# Minibinder variants against a Nif11-like leader peptide precursor

The target is a Nif11-like leader peptide family natural product precursor from Treponema primitia.

Target sequence: MAMHSAIEFIDRIRRDRSFRIAGYSVNTPEQFSAWIKAAGYNFTAGEIDDAFRVILLKAADEEAAEEIKEIRQWYTLQAQGMRS

Starting binder sequence: SDAEKAQQAFLRILKRLMLRLEELFDKIQQKLDEKIDRLPGITRALKRKIKRKIKRLLRKIMLKVYARFNRMWQRFKAIVEEEEEEEEEEEEEE

Predicted structure:
């Protein structure tokens, strides 16, 4: 089940700035998907959406919630055009 | 297609701008943290509280910037997709 993978991906983006920055260098939705898979993550659009919701519901305070929302917006920008 | 190339070029521009903004916000936060640490006459606890509030403000601003960039992309994508539909209709008529 790949929801654990989506949660791990979100955590990686949060804690690993170099990994997040590498996502900016891929230029197509296909490259972005391939980059995620190459890094060892596997999830569907629904699974990562669910992962964001779960993490946001469990956020300990407003600062943690804002951080997750920021990462979600980052992901939305990077994933633009993945449905083509 | 020219439409797909334009779409990818625009997304690339947005990603580059976002990366530069992230770098700028990191620098601003670092400089502010350093200045706060050097303030005389206030406790370390108050310094930490002020730094947390500034970090929270910068995060809120960055969230709004991401949302704005996503909206710009949605508008651009809609224009490109409309042009693709027109091209497909012309090909079907041929």
């Amino acid at each position: 089940m790949a929801m654990h993978s989506a949660i791990e991906f979100i955590d990686r983006i949060r804690r690993d700035r170099s990994f997040r920055i590498a996502g900016y260098s891929v230029n197509t939705p296909e490259q972005f998907s391939a980059w995620i898979k190459a890094a060892g993550y596997n999830f569907t659009a629904g699974e990562i959406d669910d992962a964001f919701r779960v993490i946001l519901l469990k956020a300990a305070d407003e600062e943690a919630a804002e951080e997750i929302k920021e990462i979600r917006q980052w992901y939305t920008l990077q994933a633009q055009g993945m449905r083509s | 297609s020219d439409a797909e190339k334009a779409q990818q070029a625009f997304l690339r521009i947005l990603k580059r701008l976002m990366l530069r903004l992230e770098e700028l916000f990191d620098k601003i936060q670092q400089k502010l943290d350093e200045k706060i640490d050097r303030l005389p006459g206030i406790t370390r606890a108050l310094k930490r509280k002020i730094k947390r509030k500034i970090k929270r403000l910068l995060r809120k601003i960055m969230l709004k910037v991401y949302a704005r960039f996503n909206r710009m992309w949605q508008r651009f994508k809609a224009i490109v997709e409309e042009e693709e539909e027109e091209e497909e209709e012309e090909e079907e008529e041929e």

All structures and outcomes here are computed predictions, not assay results.

## 1. K5A/K15Q/N70Q

In the starting binder, the first incumbent, K5 has no steady partner and K15 rests against target Q78, both from helix 1. N70, in helix 2, hydrogen-bonds to target Q73, L77 and Q80. The K5A/K15Q/N70Q change is predicted to hurt binding greatly. The variant cannot be placed reliably on the target, and no single mutation can be blamed.

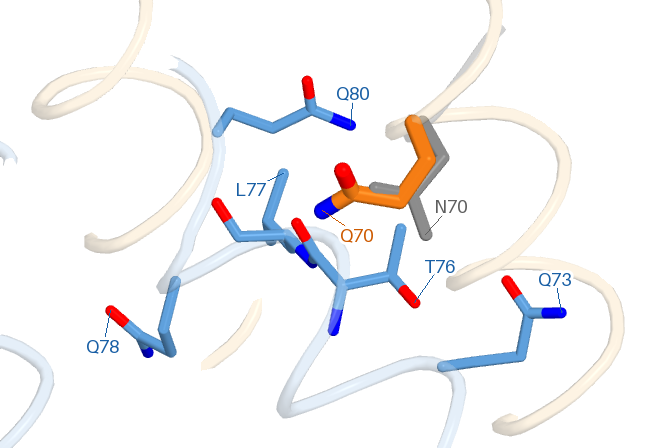
N70Q laid onto the earlier design's pose near target Q73, L77 and Q80, with the old side chain gray, the new one orange and target residues blue. The close-ups each come from a single predicted structure, whose polar contacts are dashed; the text goes by what most predictions agree on, which may be fewer bonds.

## 2. N70S

Besides its hydrogen bonds, binder N70 leans on target T76 and L77. Benchmarked against the incumbent, N70S ranks lower for predicted binding. The pose is again uncertain; serine may be too short to reach asparagine's partners.

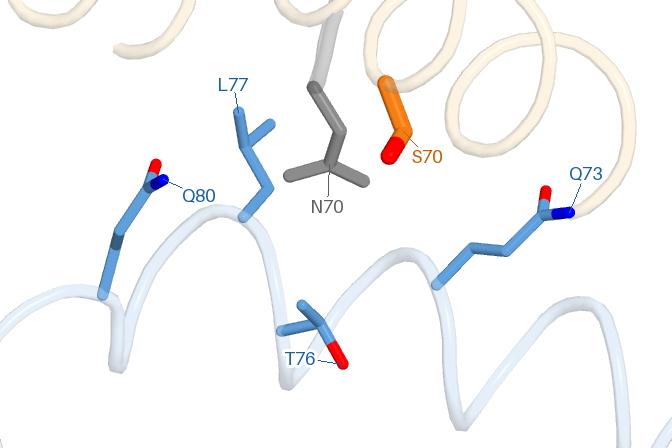
N70S with target Q73, T76, L77 and Q80.

## 3. M62K

Binder M62, in helix 2, only grazes target E70. Evaluated computationally, M62K helps binding greatly and becomes the incumbent. The lysine forms a salt bridge with target E70, while binder R59 loses its own. A well-placed charge pair probably outweighs the nearness of the positive target residues R17 and R20.

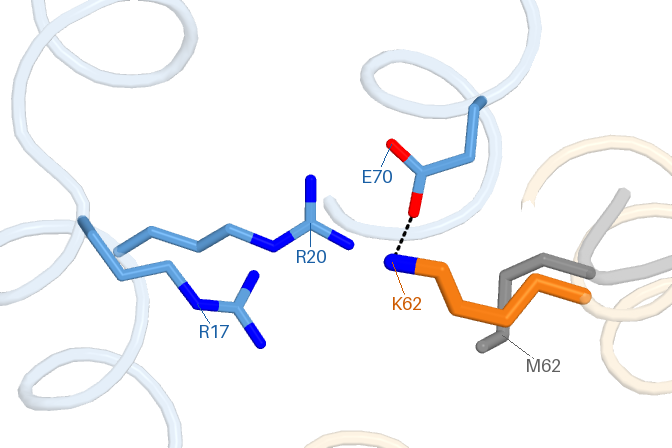
M62K with target R17, R20 and E70.

## 4. L19K/K60P/Y66W

Binder L19 lies against target I21 and Y24, and K60 pairs with target E66. Binder Y66 hydrogen-bonds to target R20 and Y24 and contacts E70, Q73, W74 and L77. The variant is predicted to engage the target far less strongly than the incumbent. K19 keeps leucine's neighbours, but P60 gives up the salt bridge and W66 loses target R20, E70 and L77. Proline may also distort helix 2, though the effects cannot be separated.

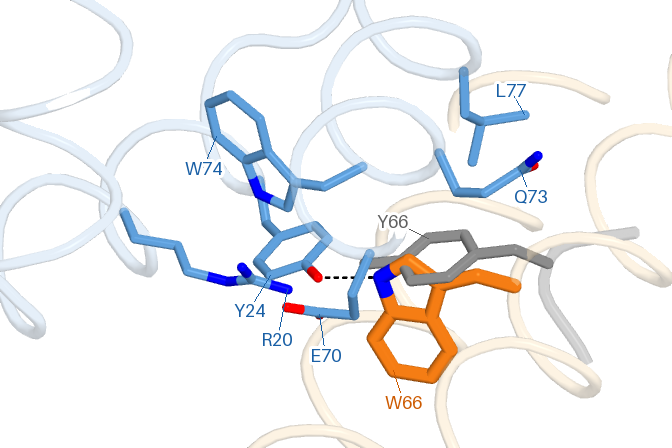
Y66W with target R20, Y24, E70, Q73, W74 and L77.

## 5. L63R

Binder L63, in helix 2, sits against target K69 and E70. If L63R is applied, predicted binding goes down. The arginine gains contact with target Q73 and a salt bridge to target E66, but binder R56 loses its bridge to that glutamate. One pairing may simply replace another; the contacts do not fully explain the decline.

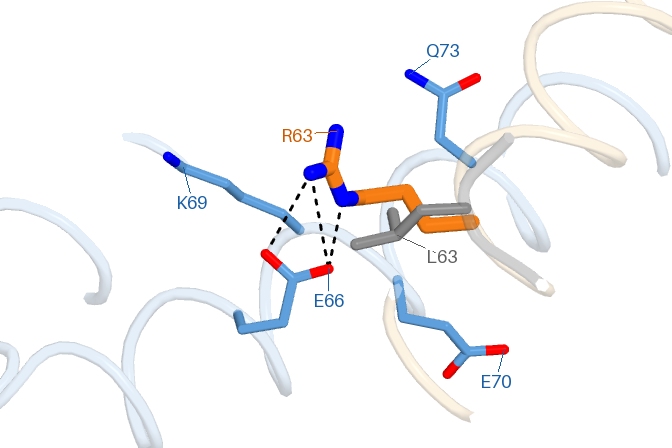
L63R with target E66, K69, E70 and Q73.

## 6. L11Y

Binder L11, in helix 1, touches target Q80. The L11Y variant is predicted to bind more tightly and becomes the incumbent. Tyrosine lies along target loop residues N27 and T28 and the adjoining P29, and hydrogen-bonds to the backbone of target Q78. A large ring with a polar tip seems to span a surface that leucine cannot.

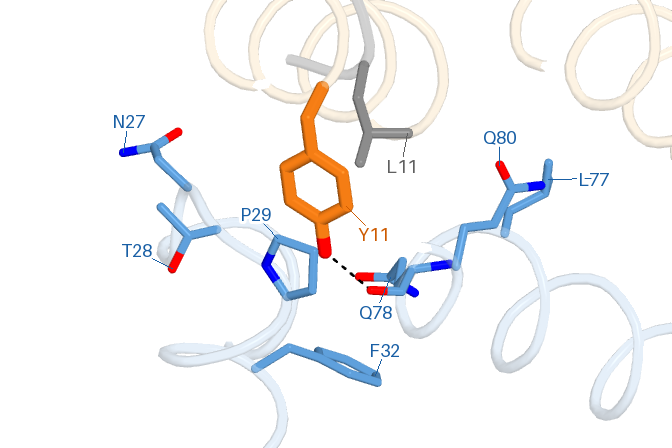
L11Y with target N27, T28, P29 and Q78.

## 7. Q30D

Binder Q30, in helix 1, makes no lasting contact with the target. The Q30D change is neutral for predicted binding and is not kept. Aspartate finds no partner either, as expected outside the interface.

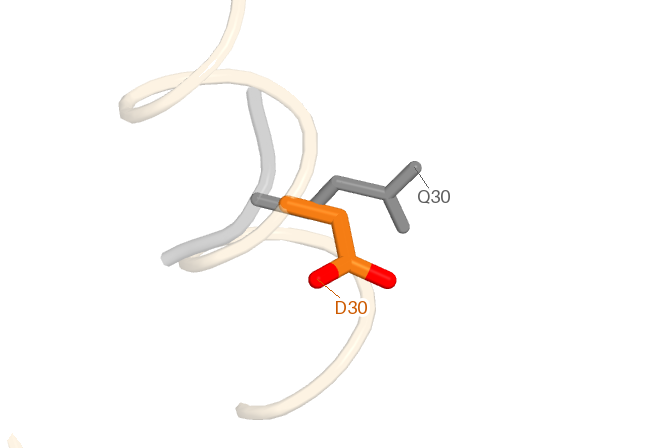
Q30D, with no target residue close enough to be drawn.

## 8. D26S

Binder D26, in helix 1, forms a salt bridge with target R17. Against the incumbent, D26S ranks about equally for predicted binding and is not kept. Serine only brushes the arginine, which suggests that this bridge contributes little.

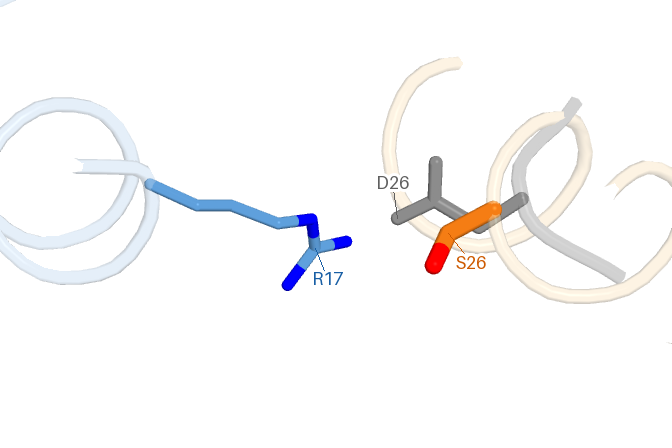
D26S with target R17.

## 9. M18L

Binder M18, in helix 1, nestles among target Y24, W74, L77 and Q78. In the computation, M18L neither helps nor hurts binding appreciably, so methionine stays. Leucine loses target W74 but keeps the rest, apparently covering this largely hydrophobic patch well enough.

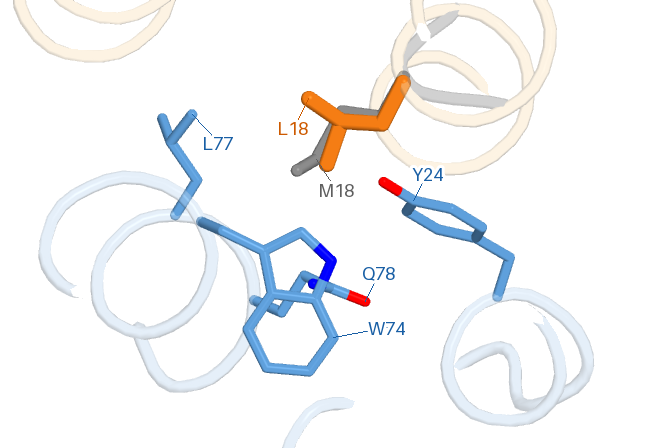
M18L with target Y24, W74, L77 and Q78.

## 10. D26E

D26E lengthens the binder's acid that pairs with target R17. The variant is predicted to engage the target about as strongly as the incumbent, which stays. Glutamate keeps the bridge and adds some packing against the arginine. Together with D26S, this points to a tolerant position.

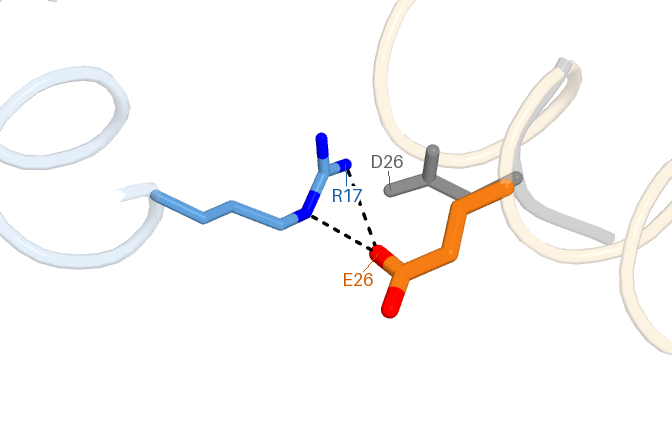
D26E with target R17.

## 11. L19F

Binder L19 now rests against target Y24 alone. If L19F is applied, predicted binding stays about flat, and leucine is retained. Phenylalanine also reaches target I21, but the extra nonpolar contact seems to add little.

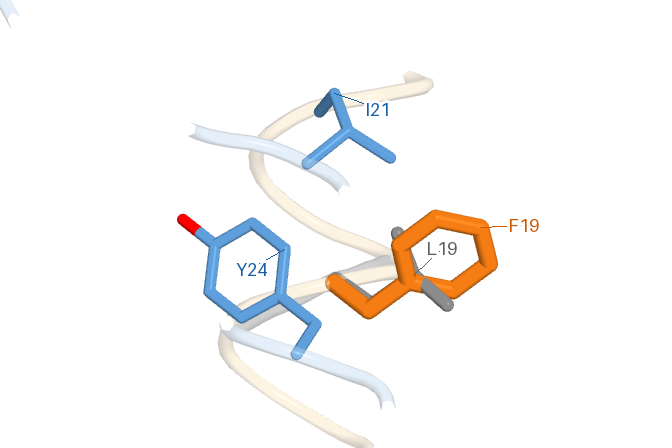
L19F with target I21 and Y24.

## 12. E22Q

Binder E22, in helix 1, forms salt bridges with target R17 and R20, hydrogen-bonds to target Y24 and touches I21. The E22Q variant is predicted to bind far less tightly than the incumbent. Glutamine retains only packing against target Y24, and binder Y66 loses its hydrogen bond to target R20. Since the two side chains are similar in size, the missing negative charge is the likely cause.

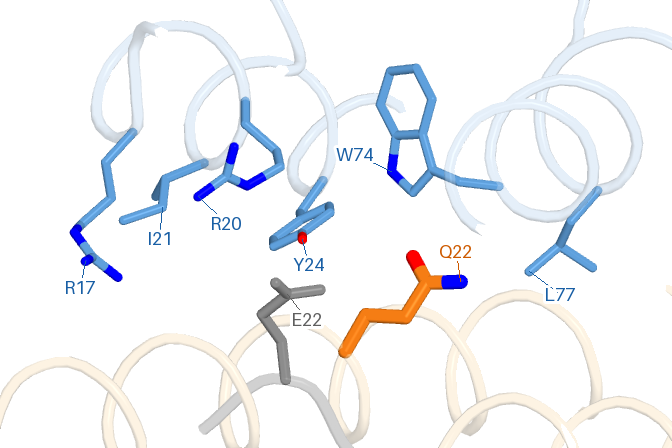
E22Q with target R17, R20, I21 and Y24.

## 13. L63R/Y66F/N70Q

Along helix 2, binder L63 contacts target K69, E70 and Q73. Binder Y66 hydrogen-bonds to target R20 and E70, and binder N70 to target Q80. The L63R/Y66F/N70Q change is predicted to help binding, and this variant becomes the incumbent.

R63 bridges to target E66, which binder R56 and K60 cease to bridge. F66 gives up the hydroxyl's bonds but still lies against target Q73 and W74. Q70 hydrogen-bonds to target Q73 and Q80 and touches L77. No one mutation can be credited. L63R alone lowered predicted binding earlier, and N70Q belonged to a much weaker variant, so their value may depend on the surrounding residues.

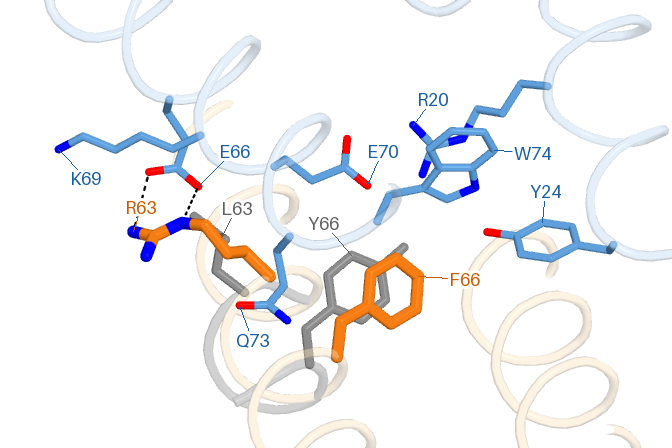
Y66F and L63R with target E66, K69, E70, Q73 and W74.

## 14. Y11S

Binder Y11 covers target N27, T28 and P29 and bonds to the backbone of target Q78. Benchmarked against the incumbent, Y11S ranks lower for predicted binding. Serine makes a hydrogen bond to the backbone of target N27 but loses tyrosine's packing. As with leucine, the smaller side chain probably leaves too much surface uncovered.

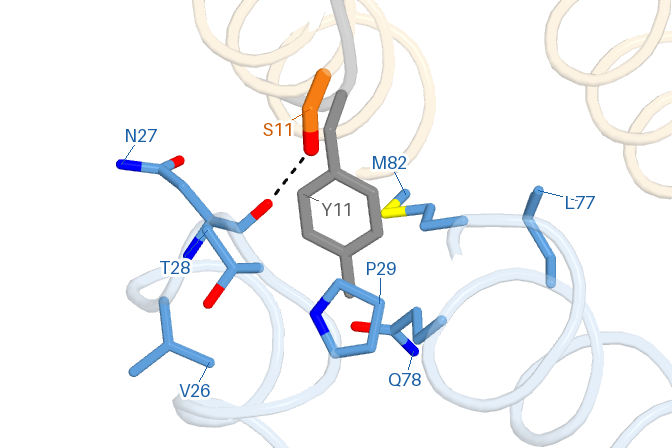
Y11S with target N27, T28, P29 and Q78.

## 15. E22D

E22D shortens the binder's acid that engages target R17, R20, I21 and Y24. Evaluated computationally, it neither helps nor hurts binding appreciably, and glutamate stays. Aspartate loses target I21 and lies near the like-charged target E70, yet preserves the salt bridges and the hydrogen bond to Y24. Charge appears to matter more than length here.

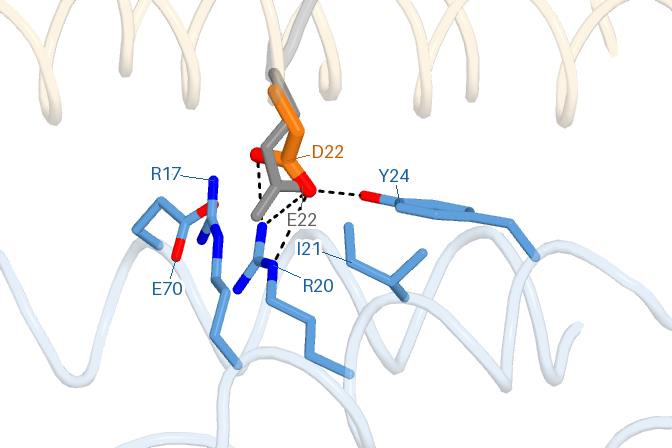
E22D with target R17, R20, I21, Y24 and E70.

## 16. E22L/K60R/Q70N

Binder E22 pairs with target R17 and R20, K60 contacts target E66, and Q70 hydrogen-bonds to target Q73 and Q80. The variant is predicted to engage the target far less strongly than the incumbent. The pose shifts: L22 lies against target Y24 and W74, R60 and N70 have no steady partners, and binder Y11 leaves target N27 and T28. Losing the acid is a plausible cause given E22Q, but the other mutations may contribute.

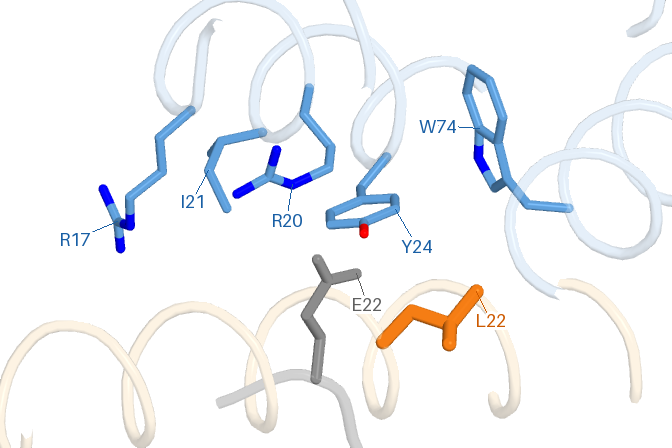
E22L with target R17, R20, I21, Y24 and W74.

## The best design and what the target favors

The best design is variant 13, which carries L11Y/M62K/L63R/Y66F/N70Q. Its modelled interface is confident, and its predicted binding is far better than that of the starting binder.

Final binder sequence: SDAEKAQQAFYRILKRLMLRLEELFDKIQQKLDEKIDRLPGITRALKRKIKRKIKRLLRKIKRKVFARFQRMWQRFKAIVEEEEEEEEEEEEEE

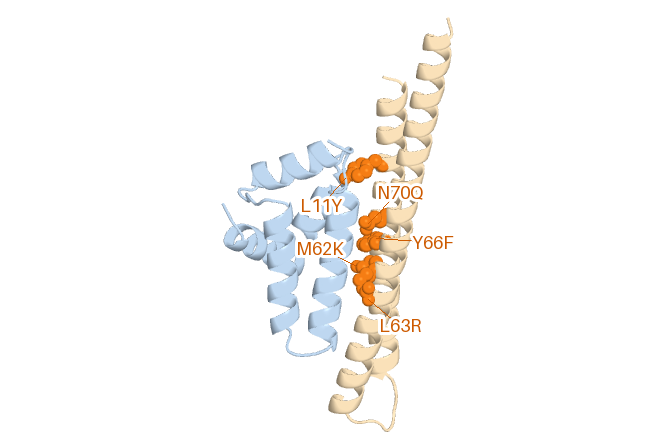
The final complex, with the target pale blue, the binder pale orange and the side chains that differ from the start as orange spheres.

On binder helix 1, the predictions favor an acid at position 22, either glutamate or aspartate, facing target R17, R20 and Y24. At position 11 they favor tyrosine over leucine or serine, spanning target N27 to P29 and Q78. Positions 18 and 19 accept the alternative hydrophobic side chains tried against target Y24, while 26 and 30 appear forgiving.

On helix 2, they favor lysine at position 62, paired with target E70. Binder R63, F66 and Q70 are supported only as a set, presenting a positive charge to target E66, a ring to Q73 and W74, and an amide to Q73 and Q80.

The predictions argue against neutralizing position 22, shrinking position 11, placing serine at 70 or introducing R63 by itself. Proline within helix 2 is also suspect, although it was never tried alone.